User: Which surface of the phage NinH protein from Providencia does this nanobody cover?

Target: MQAEITTIPELLIKHYGNMTAVARELGVYRATVRRFARDLNGSEHLVSRGQLFTMCRQRGTSGNKL

Starting nanobody: EVQLVESGGGLVQPGRSLTLSCAASGFTISDYLMGWYRQAPGKQRELVAAIRDGGIFDLDSVKGRFTISRDNAKNSIYLQMNSLRPEDTALYYCAAIRRLLRNDYWGQGTQVTVSS

Backbone model:
């Protein structure tokens, strides 16, 4: 059973480190794949059903709240 | 017993707004990635927005129109949907996702229909 959420590092493992293959799967630039290649825990991104989502901190609130 | 109960769906005209609510019981939402998914007839379910400590994730096609929020005191999440379009018509599901355990919880969904 495939997980609902995955990460770019997990996709890179699946594709034997081929950033171009991961970029094609997600429909993003290779540079985007490189940006998240070391985000092992997915703290700044997630992938759901072939789509890449990047974290957006809430405007004016995330930095002001502990 | 775990429950996710969605509410706030309905029939609205294009350009109008709706607020969806999801009340969780049986677990603490701050421990999960909480999200809204939608599924239109004949289409795959897609993540619309998700929230956890640190920030939010949202689908590019709804960015600027839909806003996810969380109220930990009420153990609830919300989806504010503005400038609704017919292509937003779908069954909207609340979900709680814990990626490492693959133990996702899902609500029954609330229907949103955007039509003239």
């Amino acid at each position: 059973m495939q997980a609902e959420i995955t990460t770019i590092p997990e996709l890179l493992i699946k594709h034997y480190g081929n950033m171009t293959a991961v970029a094609r799967e997600l429909g993003v630039y290779r540079a985007t794949v490189r940006r998240f290649a070391r985000d092992l825990n997915g703290s700044e991104h997630l992938v759901s059903r072939g789509q890449l989502f990047t974290m957006c901190r809430q405007r004016g609130t995330s930095g002001n709240k502990l | 017993e775990v429950q996710l109960v969605e509410s706030g769906g309905g029939l609205v005209q294009p350009g109008r707004s709706l607020t969806l609510s999801c009340a969780a019981s049986g677990f603490t939402i701050s421990d999960y990635l909480m999200g809204w998914y939608r599924q239109a007839p004949g289409k795959q379910r897609e993540l619309v927005a998700a929230i956890r400590d640190g920030g939010i994730f949202d689908l590019d096609s709804v960015k600027g129109r839909f806003t996810i929020s969380r109220d930990n005191a009420k153990n609830s999440i919300y989806l504010q949907m503005n400038s609704l379009r017919p292509e937003d018509t779908a069954l909207y599901y609340c979900a709680a996702i814990r990626r490492l355990l693959r133990n996702d919880y899902w609500g029954q969904g609330t229907q949103v229909t955007v039509s003239s």

Model: It covers the target's N-terminal segment and a patch of strands and loops from about Gly42 to Cys56. Numbering runs sequentially along each chain, not by an antibody scheme. All structures and binding outcomes here are computed, and none has been measured. Each mutant is compared with its parent, the best design so far.

User: Give a verdict on binder leucine 59 to isoleucine: tighter, looser, or the same?

Model: This CDR2 leucine rests against target Phe53. The prediction is looser. Isoleucine keeps that contact, but binder Tyr37 and Trp106 leave target Glu4. Branching nearer the backbone may fit less well.

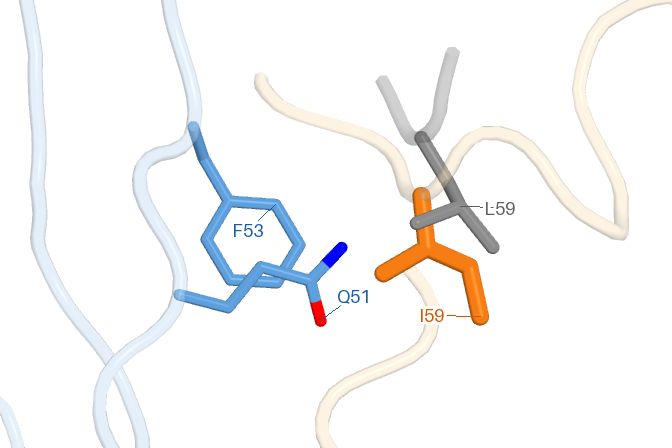
Leucine 59 to isoleucine near target Gln51 and Phe53, with the old side chain gray, the new one orange and target residues blue. Dashes in these pictures mark polar contacts in a single prediction; a bond that most other predictions lack is treated as absent in the text.

User: How does binder glycine 54 to alanine change affinity?

Model: This CDR2 glycine grazes target Met55 and Arg57. Predicted affinity is about unchanged, so glycine stays. The pose shifts and alanine forms a backbone hydrogen bond with target Gln58, perhaps offset by lost packing on target Glu4.

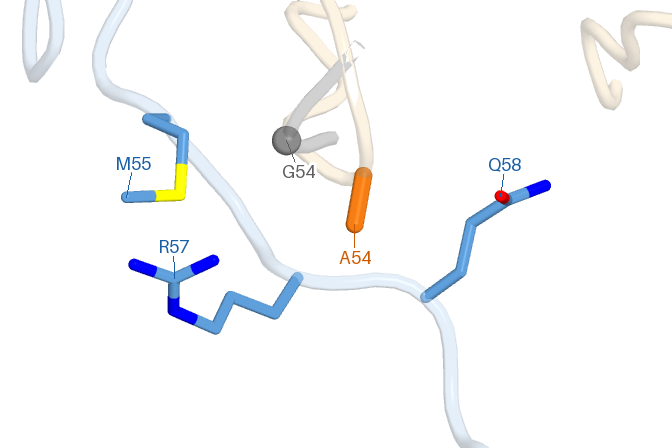
Glycine 54 to alanine, with target Met55, Arg57 and Gln58.

User: Predict the consequence of binder arginine 102 to proline for target engagement.

Model: This CDR3 arginine only brushes target Met1. Little change is expected, and arginine stays. Proline's backbone hydrogen-bonds to target Gln2, and the arginine seems to contribute little in this parent.

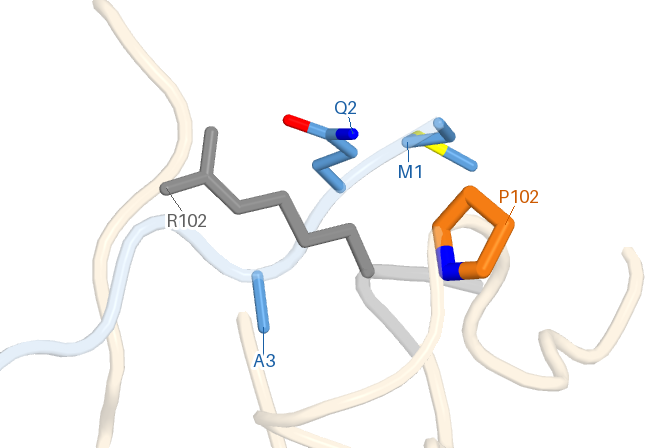
Arginine 102 to proline, with target Met1, Gln2 and Ala3.

User: Does arginine 52 to tyrosine make the nanobody a stronger or weaker binder?

Model: This CDR2 arginine hydrogen-bonds to the backbone of target Gly42 and Ser43. The mutant is predicted to be weaker. Tyrosine loses both bonds and merely skims target Met55, probably lacking arginine's reach and multiple donors.

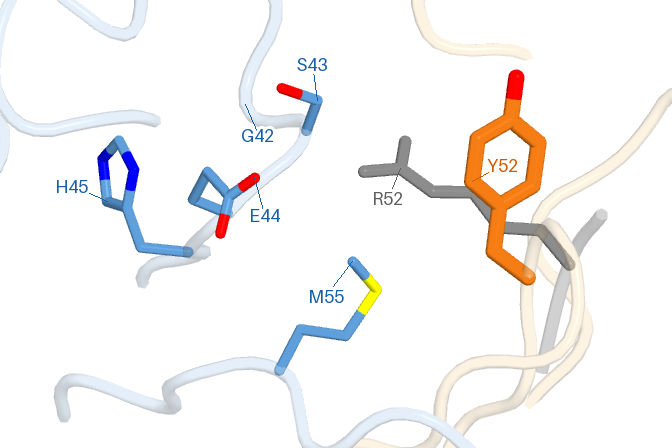
Arginine 52 to tyrosine, with target Gly42, Ser43 and Met55.

User: Up, down, or flat: binding after binder aspartate 104 to arginine?

Model: This CDR3 aspartate hardly meets target Glu4. Computed binding goes far down. No reliable pose emerges, so contacts cannot explain the loss.

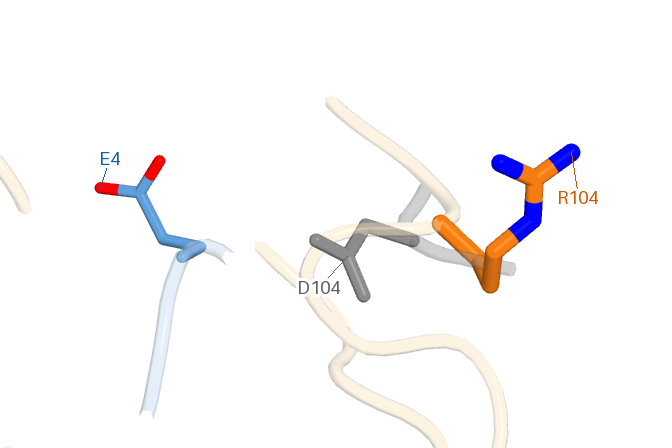
Aspartate 104 to arginine, laid onto the parent's pose, with target Glu4.

User: Is binding tighter, looser, or the same with binder aspartate 53 to lysine?

Model: This CDR2 aspartate has no consistent target partner. Modelled binding is about the same, so the parent stays. Lysine only grazes target Met55, probably too peripheral for the charge reversal to matter.

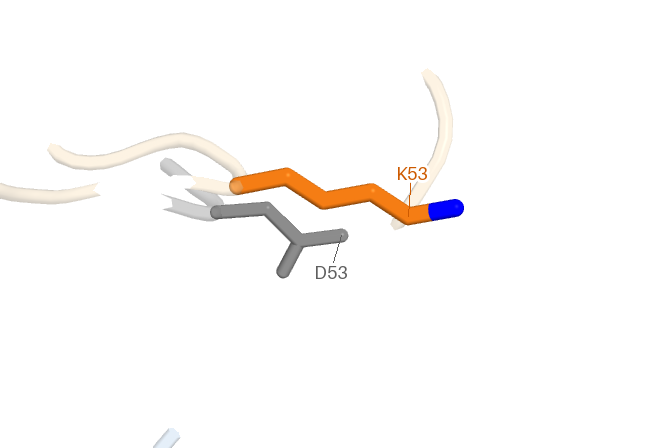
Aspartate 53 to lysine, with no target residue close enough to draw.

User: What does binder asparagine 103 to leucine do to affinity?

Model: This CDR3 asparagine makes no lasting target contact. The mutation raises predicted affinity and is carried forward. Leucine has no steady partner either, but binder Gln44 gains a hydrogen bond to target Arg49, and binder Ile97 moves from target Ile5 to Ala3. The benefit may come indirectly, through loop shape.

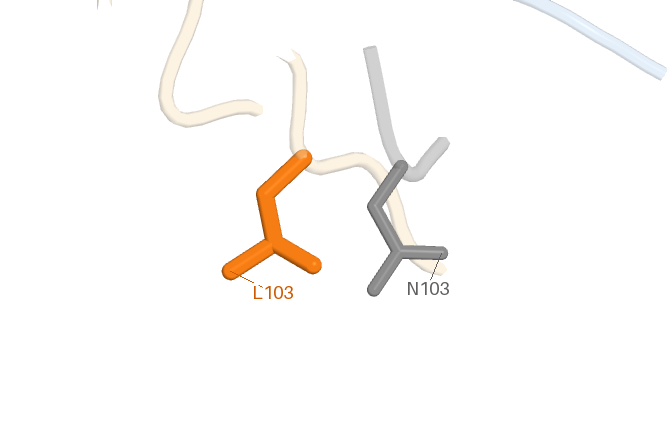
Asparagine 103 to leucine, with no target residue close enough to draw.

User: What happens to engagement with binder isoleucine 97 to tryptophan?

Model: This CDR3 isoleucine now lies against target Ala3. Weaker engagement is predicted. Tryptophan meets target Ile5, while binder Arg99 loses both that residue and its salt bridge to target Glu10. The bulky ring probably rearranges the loop.

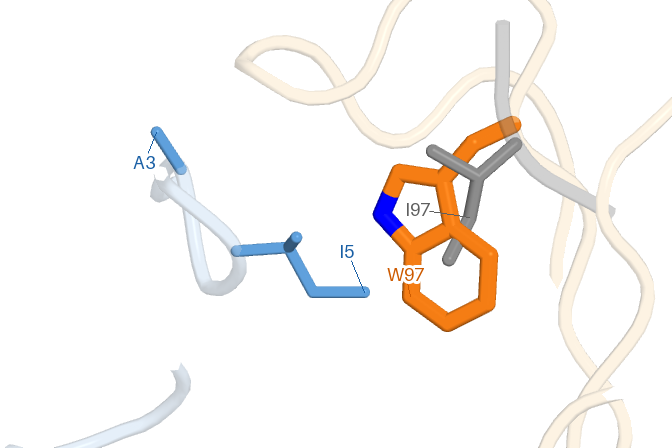
Isoleucine 97 to tryptophan, with target Ala3 and Ile5.

User: Which describes the nanobody with arginine 99 to leucine: stronger or weaker than its parent?

Model: This CDR3 arginine touches target Ile5 and pairs with target Glu10. The mutant is predicted to be stronger and becomes the parent. Leucine keeps the Ile5 contact, binder Arg102 takes over the salt bridge, and binder Leu100 reaches target Asn41. A nonpolar side chain plausibly suits Ile5 better.

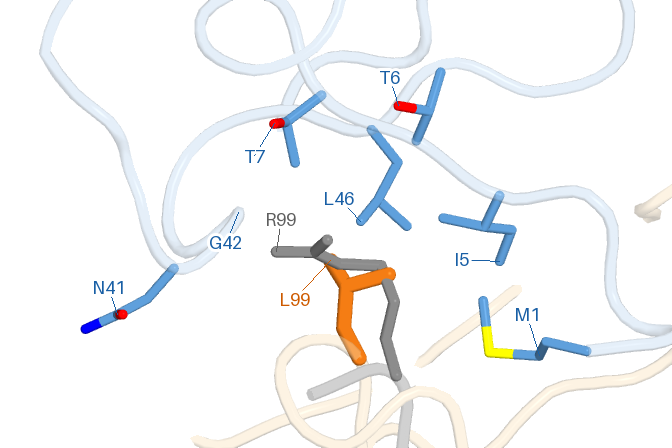
Arginine 99 to leucine, with target Ile5, Thr7 and Asn41.

User: Does binding go up, down, or stay flat after binder leucine 103 to aspartate?

Model: The leucine just brushes target Met1. Predicted binding goes down. Aspartate finds no stable partner, and neighbouring binder Asp104 loses target Met1 and Gln2. Adjacent negative charges may unsettle the loop.

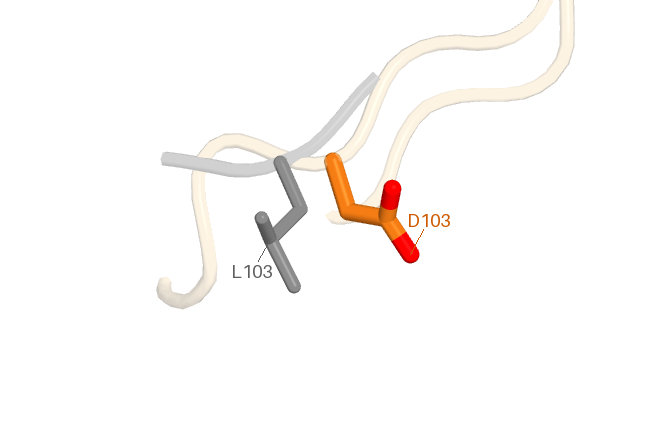
Leucine 103 to aspartate, with no target residue close enough to draw.

User: What is the verdict on binder arginine 102 to tyrosine?

Model: The arginine now contacts target Met1 and forms a salt bridge with target Glu10. Modelled binding is far looser. Tyrosine hydrogen-bonds to Glu10, while binder Tyr37 and Ile97 lose target Ala3. A neutral donor apparently cannot replace the charge pair, which was absent from the parent that tolerated proline.

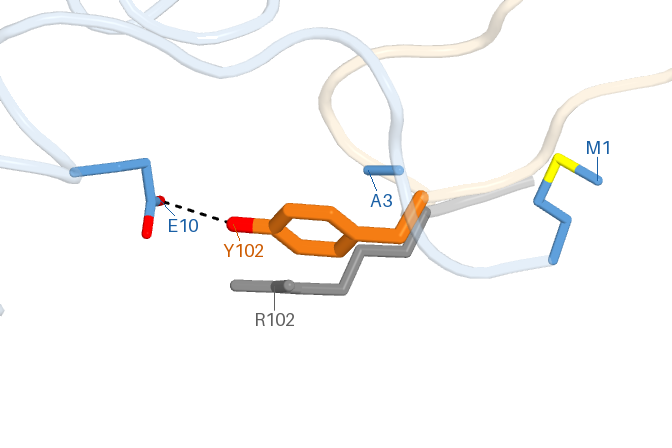
Arginine 102 to tyrosine, with target Met1, Ala3 and Glu10.

User: How does binder isoleucine 56 to glutamate affect affinity?

Model: This CDR2 isoleucine shares a backbone hydrogen bond with target Cys56 and leans on target Gln58. The mutation lowers predicted affinity. Glutamate keeps the bond but loses the packing, and may bring an unpaired charge to the interface.

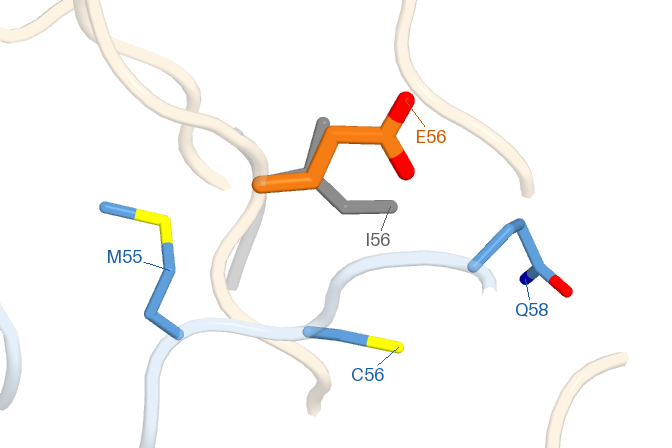
Isoleucine 56 to glutamate, with target Met55, Cys56 and Gln58.

User: Predict engagement after binder arginine 102 to isoleucine.

Model: The arginine's partners are still target Met1 and Glu10. Much weaker engagement is expected. Isoleucine settles on target Ala3, which binder Tyr37 loses. It cannot pair with Glu10, again suggesting that this parent depends on the salt bridge.

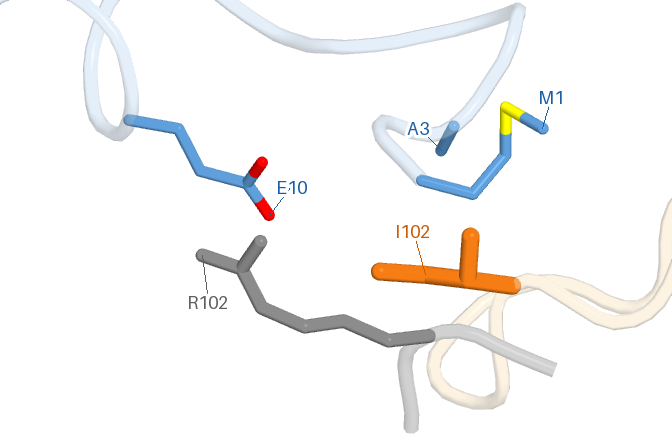
Arginine 102 to isoleucine, with target Met1, Ala3 and Glu10.

User: Is the nanobody stronger or weaker with isoleucine 56 to threonine?

Model: The isoleucine bonds to target Cys56 through its backbone and touches target Gln58. The mutant is a stronger binder by prediction and becomes the parent. Threonine keeps the bond, and binder Gly54 gains a backbone hydrogen bond with Gln58. A smaller, uncharged side chain may let the backbones approach.

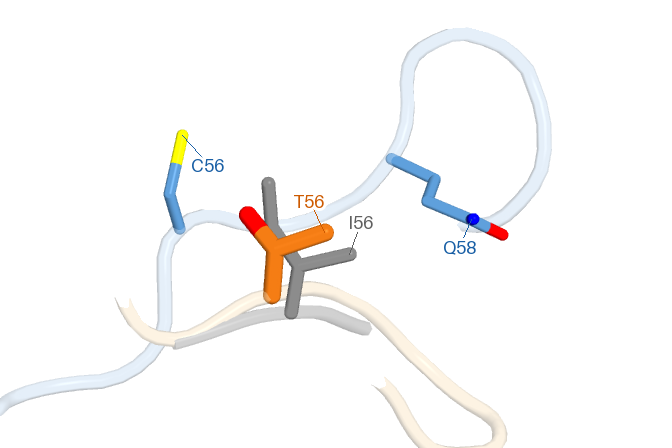
Isoleucine 56 to threonine, with target Cys56 and Gln58.

User: Up, down, or flat after binder phenylalanine 57 to methionine?

Model: This CDR2 ring nestles among target Glu44, His45, Leu46, Phe53, Thr54 and Met55. Computed binding goes sharply down. Methionine retains these neighbours except Glu44, but a flexible chain probably fills the site less well than a flat ring.

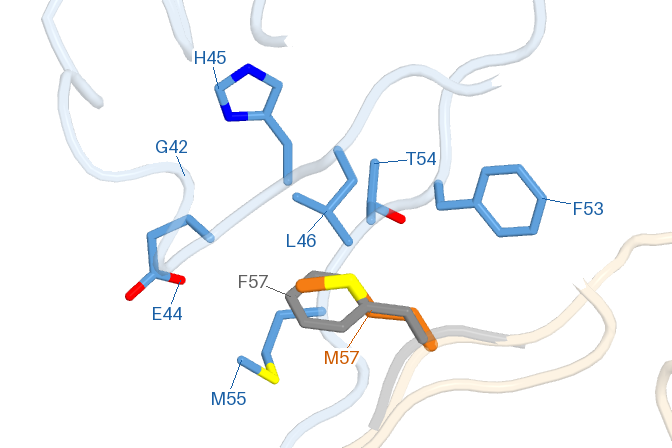
Phenylalanine 57 to methionine, with target Glu44, His45, Leu46, Phe53 and Met55.

User: Tighter, looser, or the same with binder phenylalanine 57 to glutamine?

Model: The ring occupies that same site around target Leu46 and Phe53. The prediction is far looser. Glutamine holds only target Met55, the pose shifts, and binder Asp58 replaces Thr56 in pairing with target Cys56. A polar amide seems unable to anchor this largely nonpolar patch.

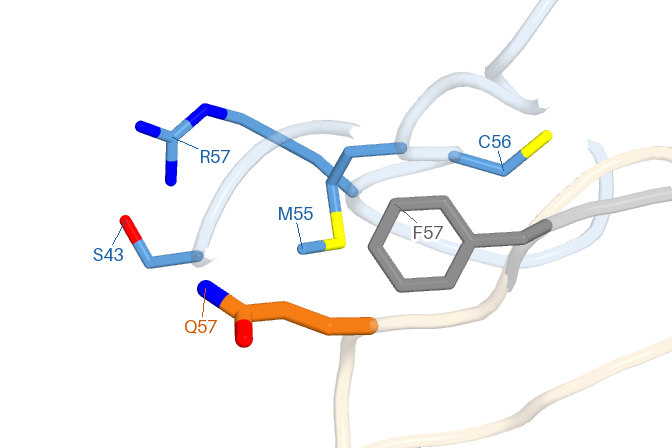
Phenylalanine 57 to glutamine, the parent laid onto the new pose, with target Ser43, Met55, Cys56 and Arg57.

User: How does affinity respond to binder aspartate 104 to tyrosine?

Model: The aspartate now touches target Met1 and Gln2 and hydrogen-bonds to the backbone of target Gln2 and Ala3. Predicted affinity falls. Tyrosine lies on Ala3 and bonds to the backbone of target Ile5, while binder Tyr37 loses its bond to Ala3. A compact carboxylate probably suits this exposed backbone better.

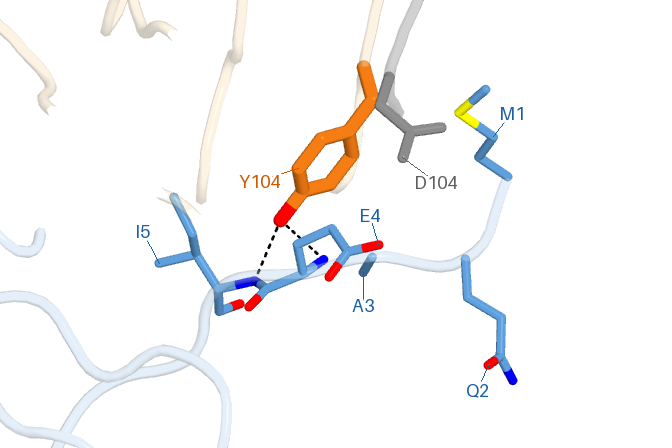
Aspartate 104 to tyrosine, with target Met1 through Ile5.

User: What does binder leucine 103 to valine mean for engagement?

Model: The leucine has only glancing contact with target Met1. Far weaker engagement is predicted. Valine grazes target Ala3, binder Tyr37 loses its bond there, and binder Ile97 and Leu99 lose their packing on target Ala3 and Ile5. Hydrophobicity alone seems insufficient, and valine's branching may distort the loop.

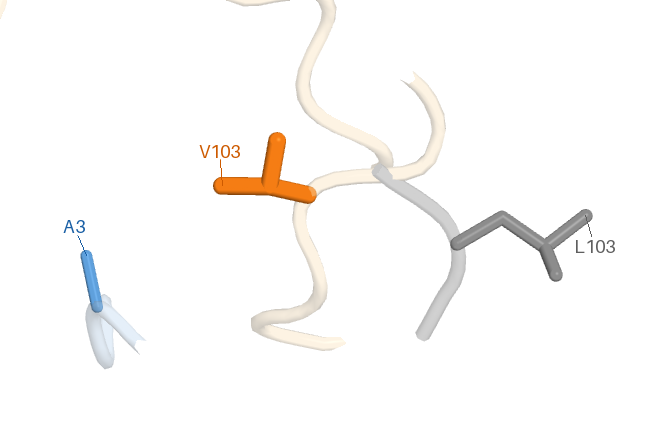
Leucine 103 to valine, the parent laid onto the new pose, with target Ala3.

User: Which design ranks highest?

Model: The nanobody combining asparagine 103 to leucine, arginine 99 to leucine and isoleucine 56 to threonine. It is predicted to bind far better than the start, with a confidently modelled interface.

Its sequence: EVQLVESGGGLVQPGRSLTLSCAASGFTISDYLMGWYRQAPGKQRELVAAIRDGGTFDLDSVKGRFTISRDNAKNSIYLQMNSLRPEDTALYYCAAIRLLLRLDYWGQGTQVTVSS

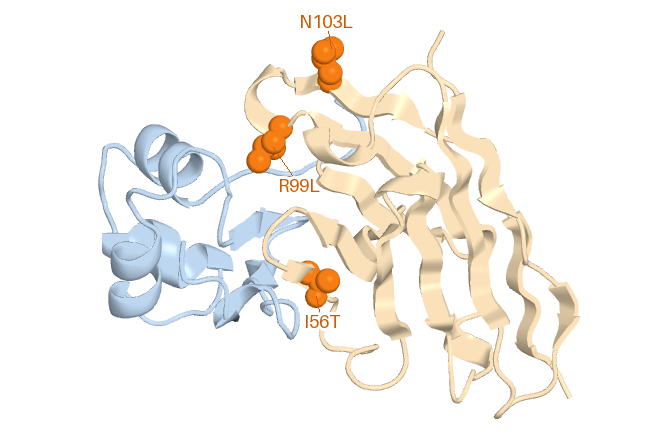
The whole complex, with the target pale blue, the binder pale orange and side chains that differ from the start as orange spheres.

User: What does this target want from a binder?

Model: In the binder's CDR2, the predictions favor phenylalanine at 57 against target Leu46 and Phe53, arginine at 52 bonding to the backbone of target Gly42, and small, neutral threonine at 56, where the backbones pair.

In CDR3, they favor leucine at 99 on target Ile5, accompanied by arginine at 102, although its salt bridge to target Glu10 is not among the final model's contacts. They also favor aspartate at 104 for the target's N-terminal backbone, and leucine at 103, probably for loop shape.

They disfavor bulky replacements at binder positions 97 and 104, negative charge at 56 or 103, branching near the backbone at 59 or 103, and giving up the aromatic ring at 57.